# Designing a minibinder against a DUF6194 domain protein

The target is a DUF6194 domain-containing protein from Actinomycetes.

Target sequence: MTLDDIVNLVGSFEGTVALRPQEGDGTPELAWGDVFFYYSPDGTIPTTVQPFATIVTKNYPGDELSQLDRPDAFRVNVVAGKQEFEQLLGVPAREAANAVQADTDDTLAAHPQYGPAGWMSVVNPSSHTESQVGQLLGSAYAVAKGRYERRQL

Starting binder: QRRRIRRQFFRFLLALFGMQLQFIKDLYEEFLEDDDSEESLEELERILRRFSENFERVFRALIEEFERRQQ

Backbone model:
Amino acid sequence: MTLDDIVNLVGSFEGTVALRPQEGDGTPELAWGDVFFYYSPDGTIPTTVQPFATIVTKNYPGDELSQLDRPDAFRVNVVAGKQEFEQLLGVPAREAANAVQADTDDTLAAHPQYGPAGWMSVVNPSSHTESQVGQLLGSAYAVAKGRYERRQL
Amino acid sequence: QRRRIRRQFFRFLLALFGMQLQFIKDLYEEFLEDDDSEESLEELERILRRFSENFERVFRALIEEFERRQQ
């Protein structure tokens, strides 16, 4: 599963927008190559809600445990509900260990920094995790869409 | 051109702040909706402290980049 495979999958979900920072667009260099996925049916990048999923392609200050500064490495990050997080990882999000399998490829783990908020991560997803990543992206999308629709009321 | 690039950088910073604020709002609603016990508040405090420390590191790196672009 490539980075572009994920972008194409999420792009097939109605009402999604992908922010893809790149050189020349004014965004910070730290963010170039990353992807931020939002439910935003008017096509704009919102400033008041979080993305429901992201892809990062390098280490960030304070977020280096996945060792993403290697060639072609990326980490897909997806928010999950409390029950889904605990069912898949065997611990409540509040108790997520930040170092467990943080740099292991194709392995579902708690997000090294935001695991307590229900975020999960996979470094370089492939045959073991690509189906689960797809399911998590669909679930996160559905929650984001539901939150958006409730705000319109 | 330089003004347009600075404006896009600033808009991205605002999006990051908005993301962090929404993060905190969601945590508060999820954590304290059912329980405001001392144990739940202590747990929420630990998580928020960790997020604040991480956000500070990222934000500092971005501000340093923004300042370099002004020169």

All structures and effects described here are computational predictions, not measurements.

## Trial 1: E65D

The starting binder is the first template, the design to beat. Its Glu65 touches target Pro28 and hydrogen-bonds to the backbone of Glu29, despite their like charges. If E65D were made, would binding suffer?

Yes, binding is predicted to suffer. Aspartate's shorter reach may matter, but its placement is too uncertain to show why.

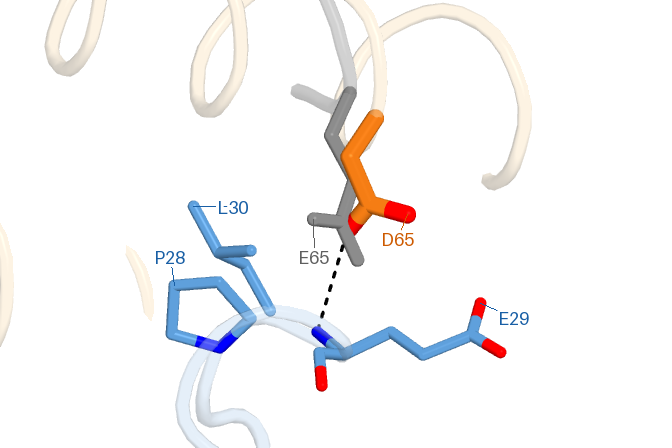
E65D beside target Pro28, Glu29 and Leu30, with the old side chain gray, the new one orange and target residues blue. Each close-up shows one of several predicted models, with close polar atoms joined by dashes; the description keeps to bonds found in a majority of the models.

## Trial 2: R50N

Binder Arg50 only grazes target Asn98, Gln113 and Pro116. Does R50N help or harm binding?

Neither, by prediction. Asn50 makes no lasting contact, suggesting that the arginine contributes little.

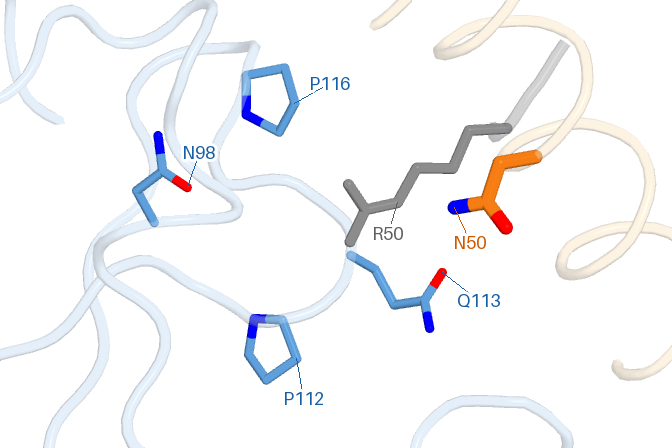
R50N near target Asn98, Gln113 and Pro116.

## Trial 3: E30W

Binder Glu30 forms a salt bridge with target Lys82. What happens to binding with E30W?

Predicted binding stays level. Trp30 lies against target Gly81, Lys82, Ala93, Ala117 and Gly118, with a backbone hydrogen bond to Lys82. The added packing may simply offset the lost charge pair.

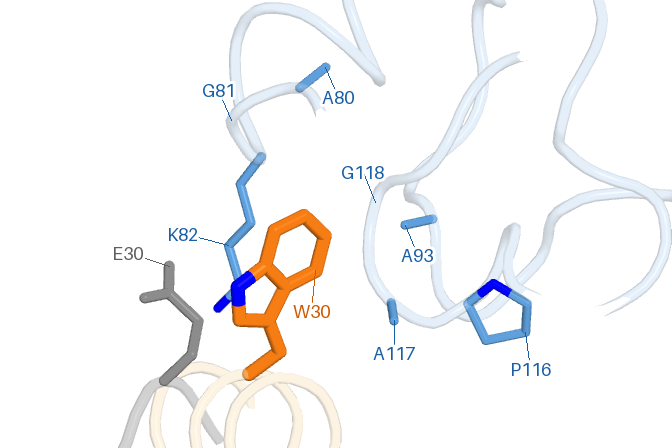
E30W among target Gly81, Lys82, Ala93 and Ala117.

## Trial 4: F23A/R57E

Binder Phe23 rests against target Gln50, Tyr114, Ala117 and Trp119, and Arg57 against Pro61. Is F23A/R57E favourable for binding?

It is predicted to be neutral. Ala23 reaches only Tyr114, while Glu57 keeps Pro61 and hydrogen-bonds to the target's Gly62 backbone. Either the ring is dispensable or the changes cancel.

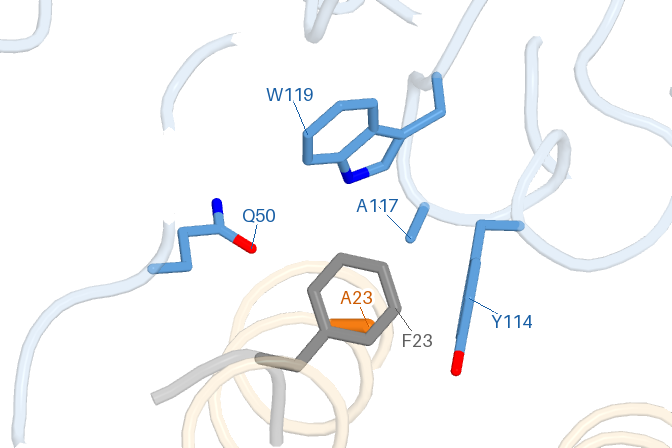
F23A beside target Gln50, Tyr114, Ala117 and Trp119.

## Trial 5: Q8A

Binder Gln8 touches target Gly26. Would the Q8A variant lose grip?

No, its modelled grip stays the same. Ala8 still meets Gly26, so the amide seems unnecessary.

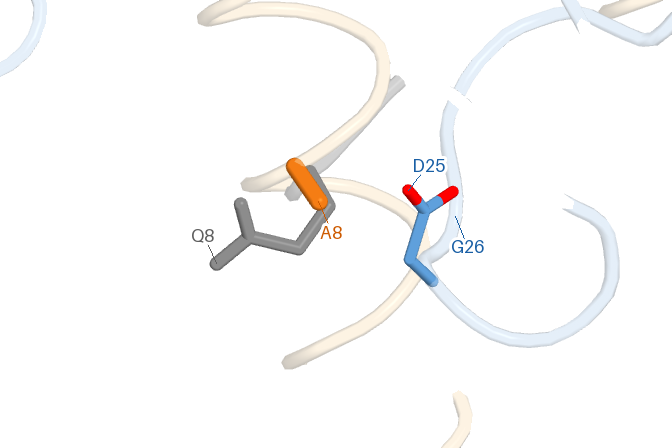
Q8A near target Asp25 and Gly26.

## Trial 6: F23Q

Binder Phe23 sits among target Gln50, Tyr114, Ala117 and Trp119. Is the binder worse than the template after F23Q?

Yes, it is expected to bind worse, and the glutamine cannot be placed reliably. Since alanine is tolerated in trial 4, the likelier problem is a polar amide in a largely nonpolar site, rather than the missing ring.

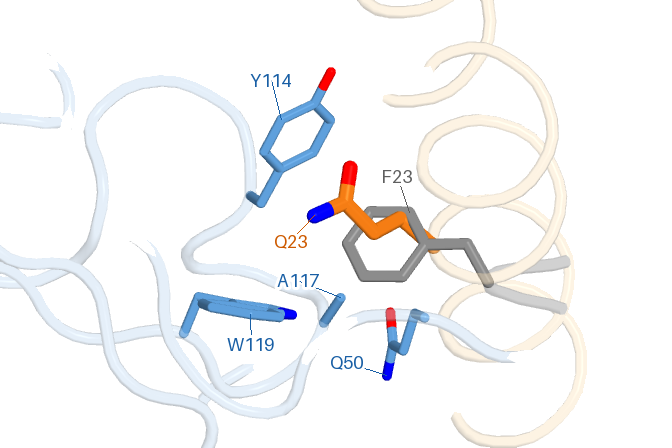
F23Q beside target Gln50, Tyr114, Ala117 and Trp119.

## Trial 7: G18V

Binder Gly18, in the first helix, hardly reaches target Thr47 and Thr48. If G18V were made, would binding suffer?

No, predicted binding improves greatly, and this variant becomes the template. Val18 nestles against target Thr48 and Val49, and binder Met19 gains target Phe36, although Asp26 loses its salt bridge to target Arg147. Valine probably fills empty space with nonpolar surface, and replacing flexible glycine may also steady the helix.

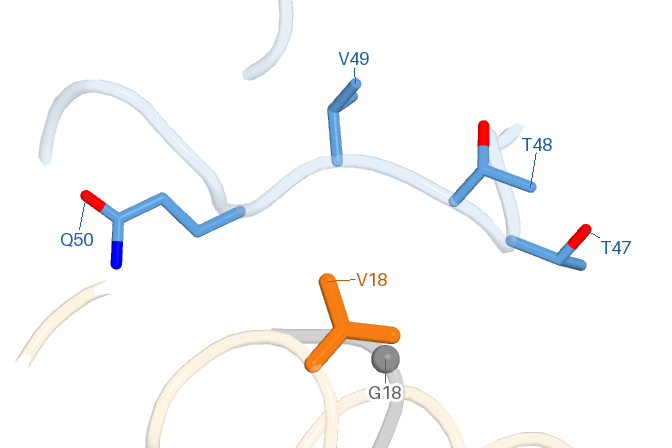
G18V beside target Thr47, Thr48 and Val49.

## Trial 8: F9V

Binder Phe9 lies against target Pro28, and its backbone hydrogen-bonds to that of Gly26. Does F9V help or harm binding?

It harms predicted binding severely. Val9 merely brushes Gly26, and binder Arg11, Met19 and Phe51 also lose contacts. Aromatic rings stack well on proline, so this one may anchor the helix to the target's loop.

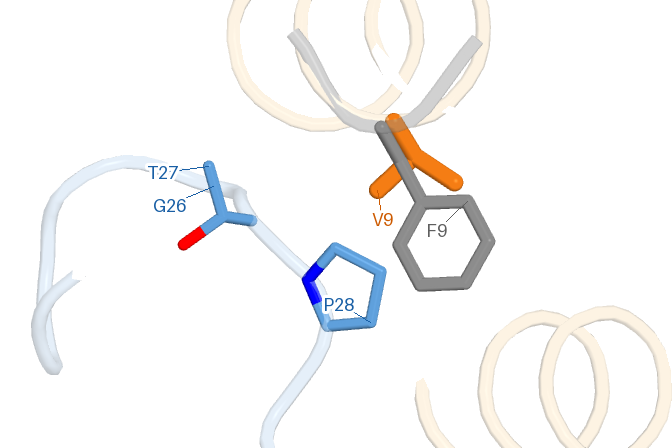
F9V beside target Gly26, Thr27 and Pro28.

## Trial 9: Q8A/F23A

Binder Gln8 touches target Gly26, while Phe23 meets Tyr114, Ala117 and Trp119. What happens to binding with Q8A/F23A?

It stays level in the prediction. Ala8 keeps Gly26, Ala23 keeps Tyr114, and nearby contacts shuffle. Neither large side chain appears essential.

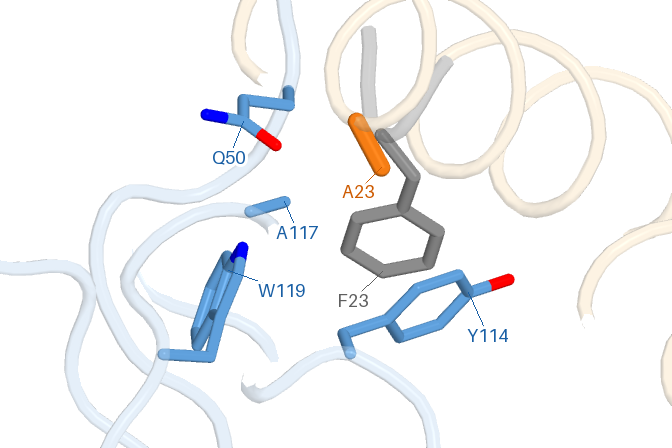
F23A near target Tyr114, Ala117 and Trp119.

## Trial 10: Q22T

Binder Gln22 leans on target Gln50. Is Q22T a favourable change?

Its computed effect is neutral. Thr22 also reaches Gln50, so a shorter polar side chain apparently suffices.

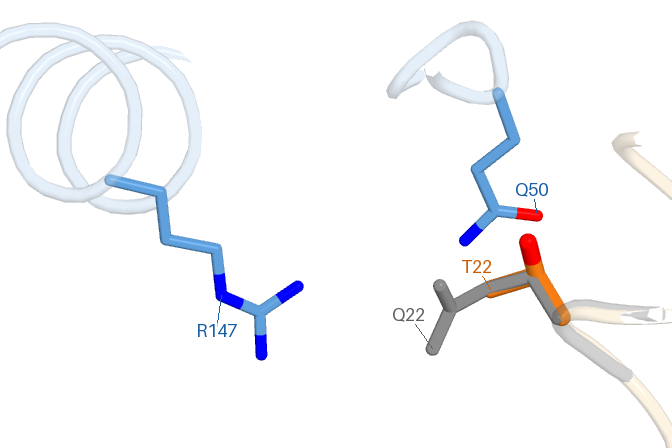
Q22T near target Gln50 and Arg147.

## Trial 11: F55L

Binder Phe55 has only glancing contact with target Tyr114. Would the F55L variant lose grip?

Yes, its predicted grip loosens. Leu55 makes no stable target contact, binder Phe23 loses target Trp119, and binder Phe51 loses target Tyr114. Phe55 may therefore brace the residues that do face the target.

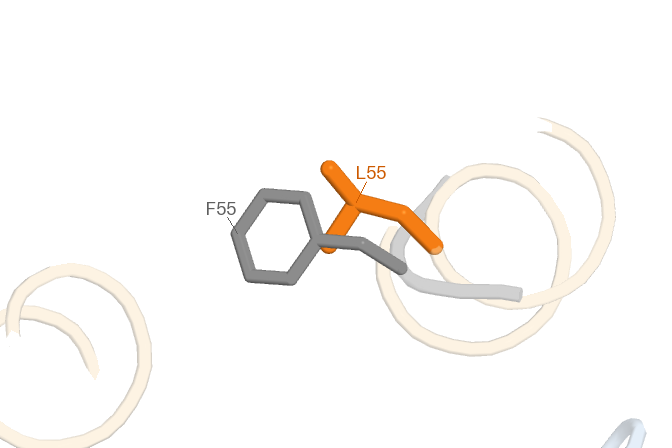
F55L, with no target residue close enough to be drawn.

## Trial 12: L62T/R69P

Binder Leu62 covers target Pro28 and Leu30, and Arg69 hydrogen-bonds to the backbone of Gly26 and Thr27. Is the binder worse after L62T/R69P?

Yes, it is predicted to bind far worse. Thr62 retains only Pro28, and Pro69 makes no lasting contact. Reduced nonpolar packing, lost hydrogen bonds and proline's disruption of a helix could all contribute, and the trial cannot separate them.

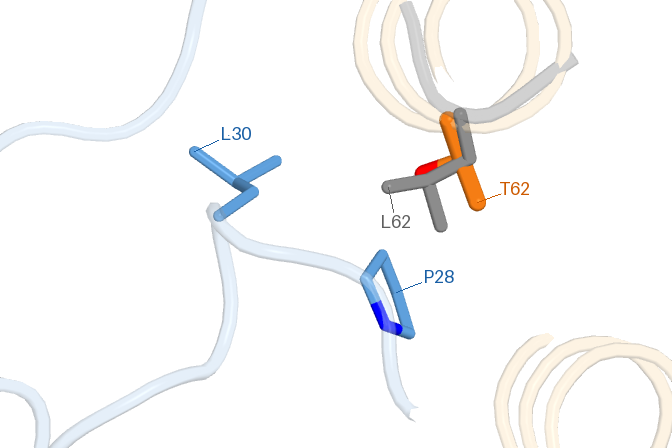
L62T beside target Pro28 and Leu30.

## Trial 13: F12L/E65D

Binder Phe12 fits among target Leu19, Pro28, Ala31 and Phe36, while Glu65 meets Pro28 and the Glu29 backbone. If F12L/E65D were made, would binding suffer?

Yes, modelled binding suffers badly. Leu12 loses Leu19 and Ala31, while Asp65 keeps the backbone hydrogen bond. Leucine may underfill the hydrophobic patch, but E65D alone is unfavourable in trial 1, so both changes may contribute.

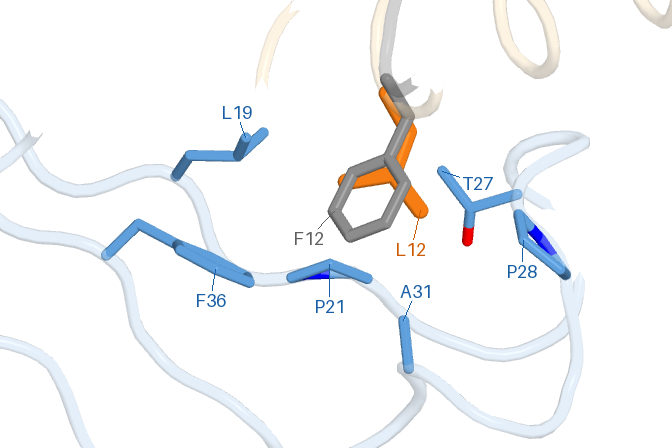
F12L among target Leu19, Pro28, Ala31 and Phe36.

## Trial 14: L27V/N54Y

Binder Leu27 touches target Pro116, and Asn54 hydrogen-bonds to Gln113. Does L27V/N54Y help or harm binding?

It helps predicted binding, and both changes enter the template. Val27 meets target Pro116 and Ala117, while Tyr54 spans Gly62, Asp63, Gln113 and Tyr114. Binder Glu43 also gains a salt bridge to target Arg94. A broad ring bridging two target loops is a plausible benefit, but neither change is tested alone.

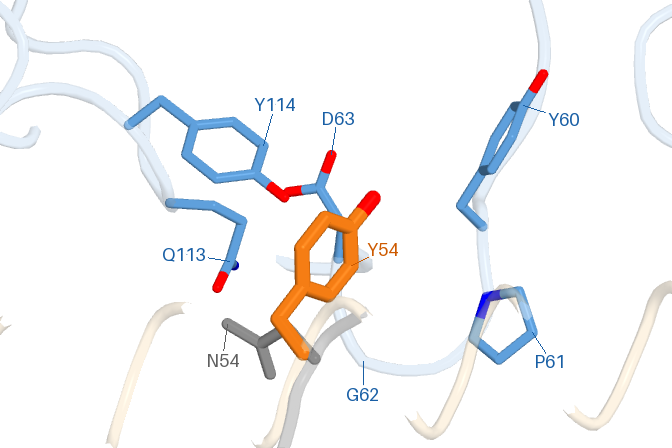
N54Y among target Gly62, Asp63, Gln113 and Tyr114.

## Trial 15: A15I/Q20F

Binder Ala15 skims target Tyr38, and Gln20 hydrogen-bonds to Tyr114. What happens to binding with A15I/Q20F?

Computed binding holds level. Ile15 only brushes target Leu19, Tyr38, Ile45 and Pro46, and Phe20 finds no steady partner. Extra nonpolar bulk seems to offer little without close packing.

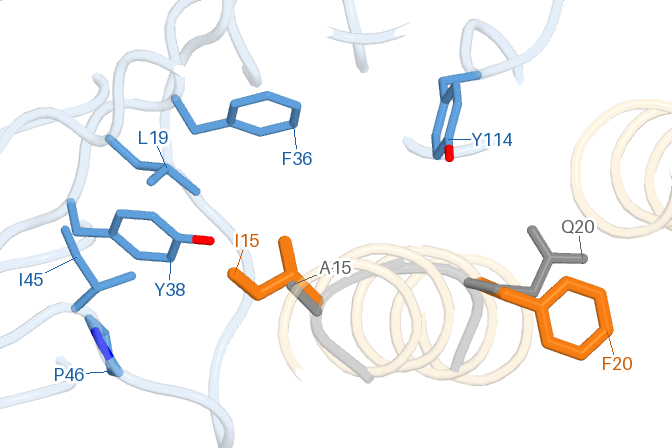
A15I/Q20F near target Leu19, Tyr38, Ile45 and Tyr114.

## Trial 16: F9H/F51M

Binder Phe9 engages target Gly26 and Pro28, and Phe51 covers Tyr114, Pro116 and Ala117. Is F9H/F51M favourable for binding?

No, it is predicted to be strongly unfavourable. His9 preserves the old contacts, but Met51 keeps only Tyr114, and binder Arg69 loses its bond to target Gly26. The contacts cast suspicion on position 51, though the more polar ring at position 9 could also be costly.

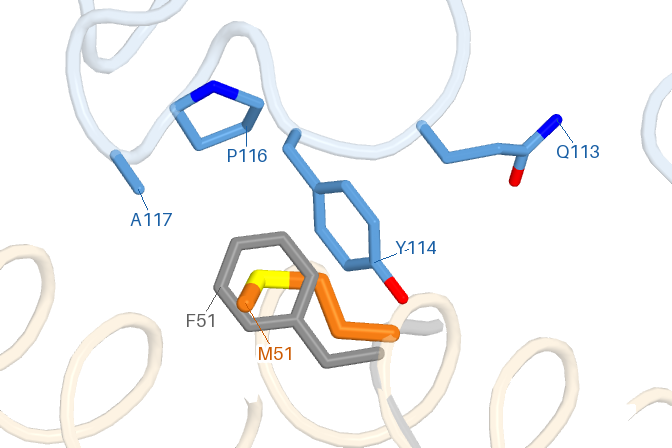
F51M beside target Tyr114, Pro116 and Ala117.

## Trial 17: F23A/E30D

Binder Phe23 contacts target Tyr114, Ala117 and Trp119, and Glu30 pairs with Lys82. Would the F23A/E30D variant lose grip?

No, its expected grip is unchanged. Ala23 retains Tyr114. Asp30 still touches Lys82 but forms its salt bridge with target Arg94, while binder Glu43 loses that pairing. The charges appear to trade partners without net gain.

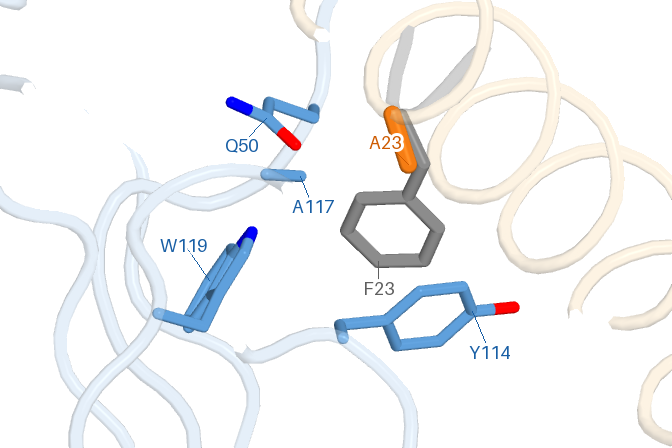
F23A beside target Tyr114, Ala117 and Trp119.

## Trial 18: F51I/Y54H

Binder Phe51 rests on target Tyr114, Pro116 and Ala117, while Tyr54 meets Gly62, Asp63, Gln113 and Tyr114. Is the binder worse after F51I/Y54H?

Yes, its predicted binding is far worse. His54 keeps those neighbours and adds hydrogen bonds to Tyr114 and the target's Pro61 backbone, but Ile51 loses Pro116 and Ala117. Methionine loses the same contacts, which suggests that position 51 needs a broad ring, although neither trial isolates it.

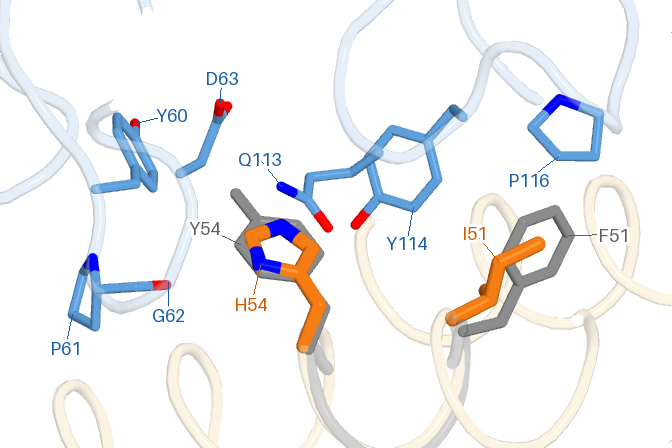
F51I/Y54H near target Pro61, Gly62, Tyr114 and Pro116.

## The final design

The best design carries G18V/L27V/N54Y. It is predicted to bind far better than the starting binder, with a confidently modelled interface.

Final sequence: QRRRIRRQFFRFLLALFVMQLQFIKDVYEEFLEDDDSEESLEELERILRRFSEYFERVFRALIEEFERRQQ

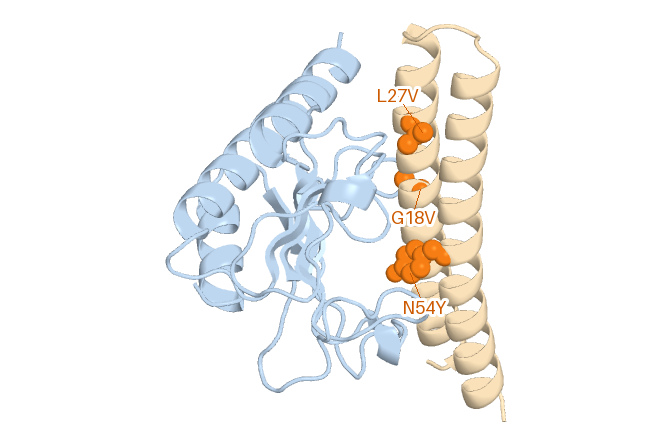
The final complex, with the target pale blue, the binder pale orange and the changed side chains as orange spheres.

## What this target wants

The predictions favour close nonpolar packing in three regions. Around the target's Gly26–Leu30 stretch, they favour aromatic binder Phe9 and Phe12, hydrophobic Leu62, and the long, hydrogen-bonding Glu65 and Arg69. Against target Thr48 and Val49, they strongly prefer valine to glycine at binder position 18. Along target Gln113–Ala117, they favour binder Phe51 and the Val27/Tyr54 pair, with Phe55 probably supporting from behind. The evidence for positions 12, 27, 51, 54, 62 and 69 comes only from paired changes.

Binder positions 8, 22, 30 and 50 appear tolerant, and position 23 accepts phenylalanine or alanine. The predictions argue against glutamine at 23, aspartate at 65, proline at 69 alongside threonine at 62, and aliphatic replacements for the rings at 9, 12, 51 and 55.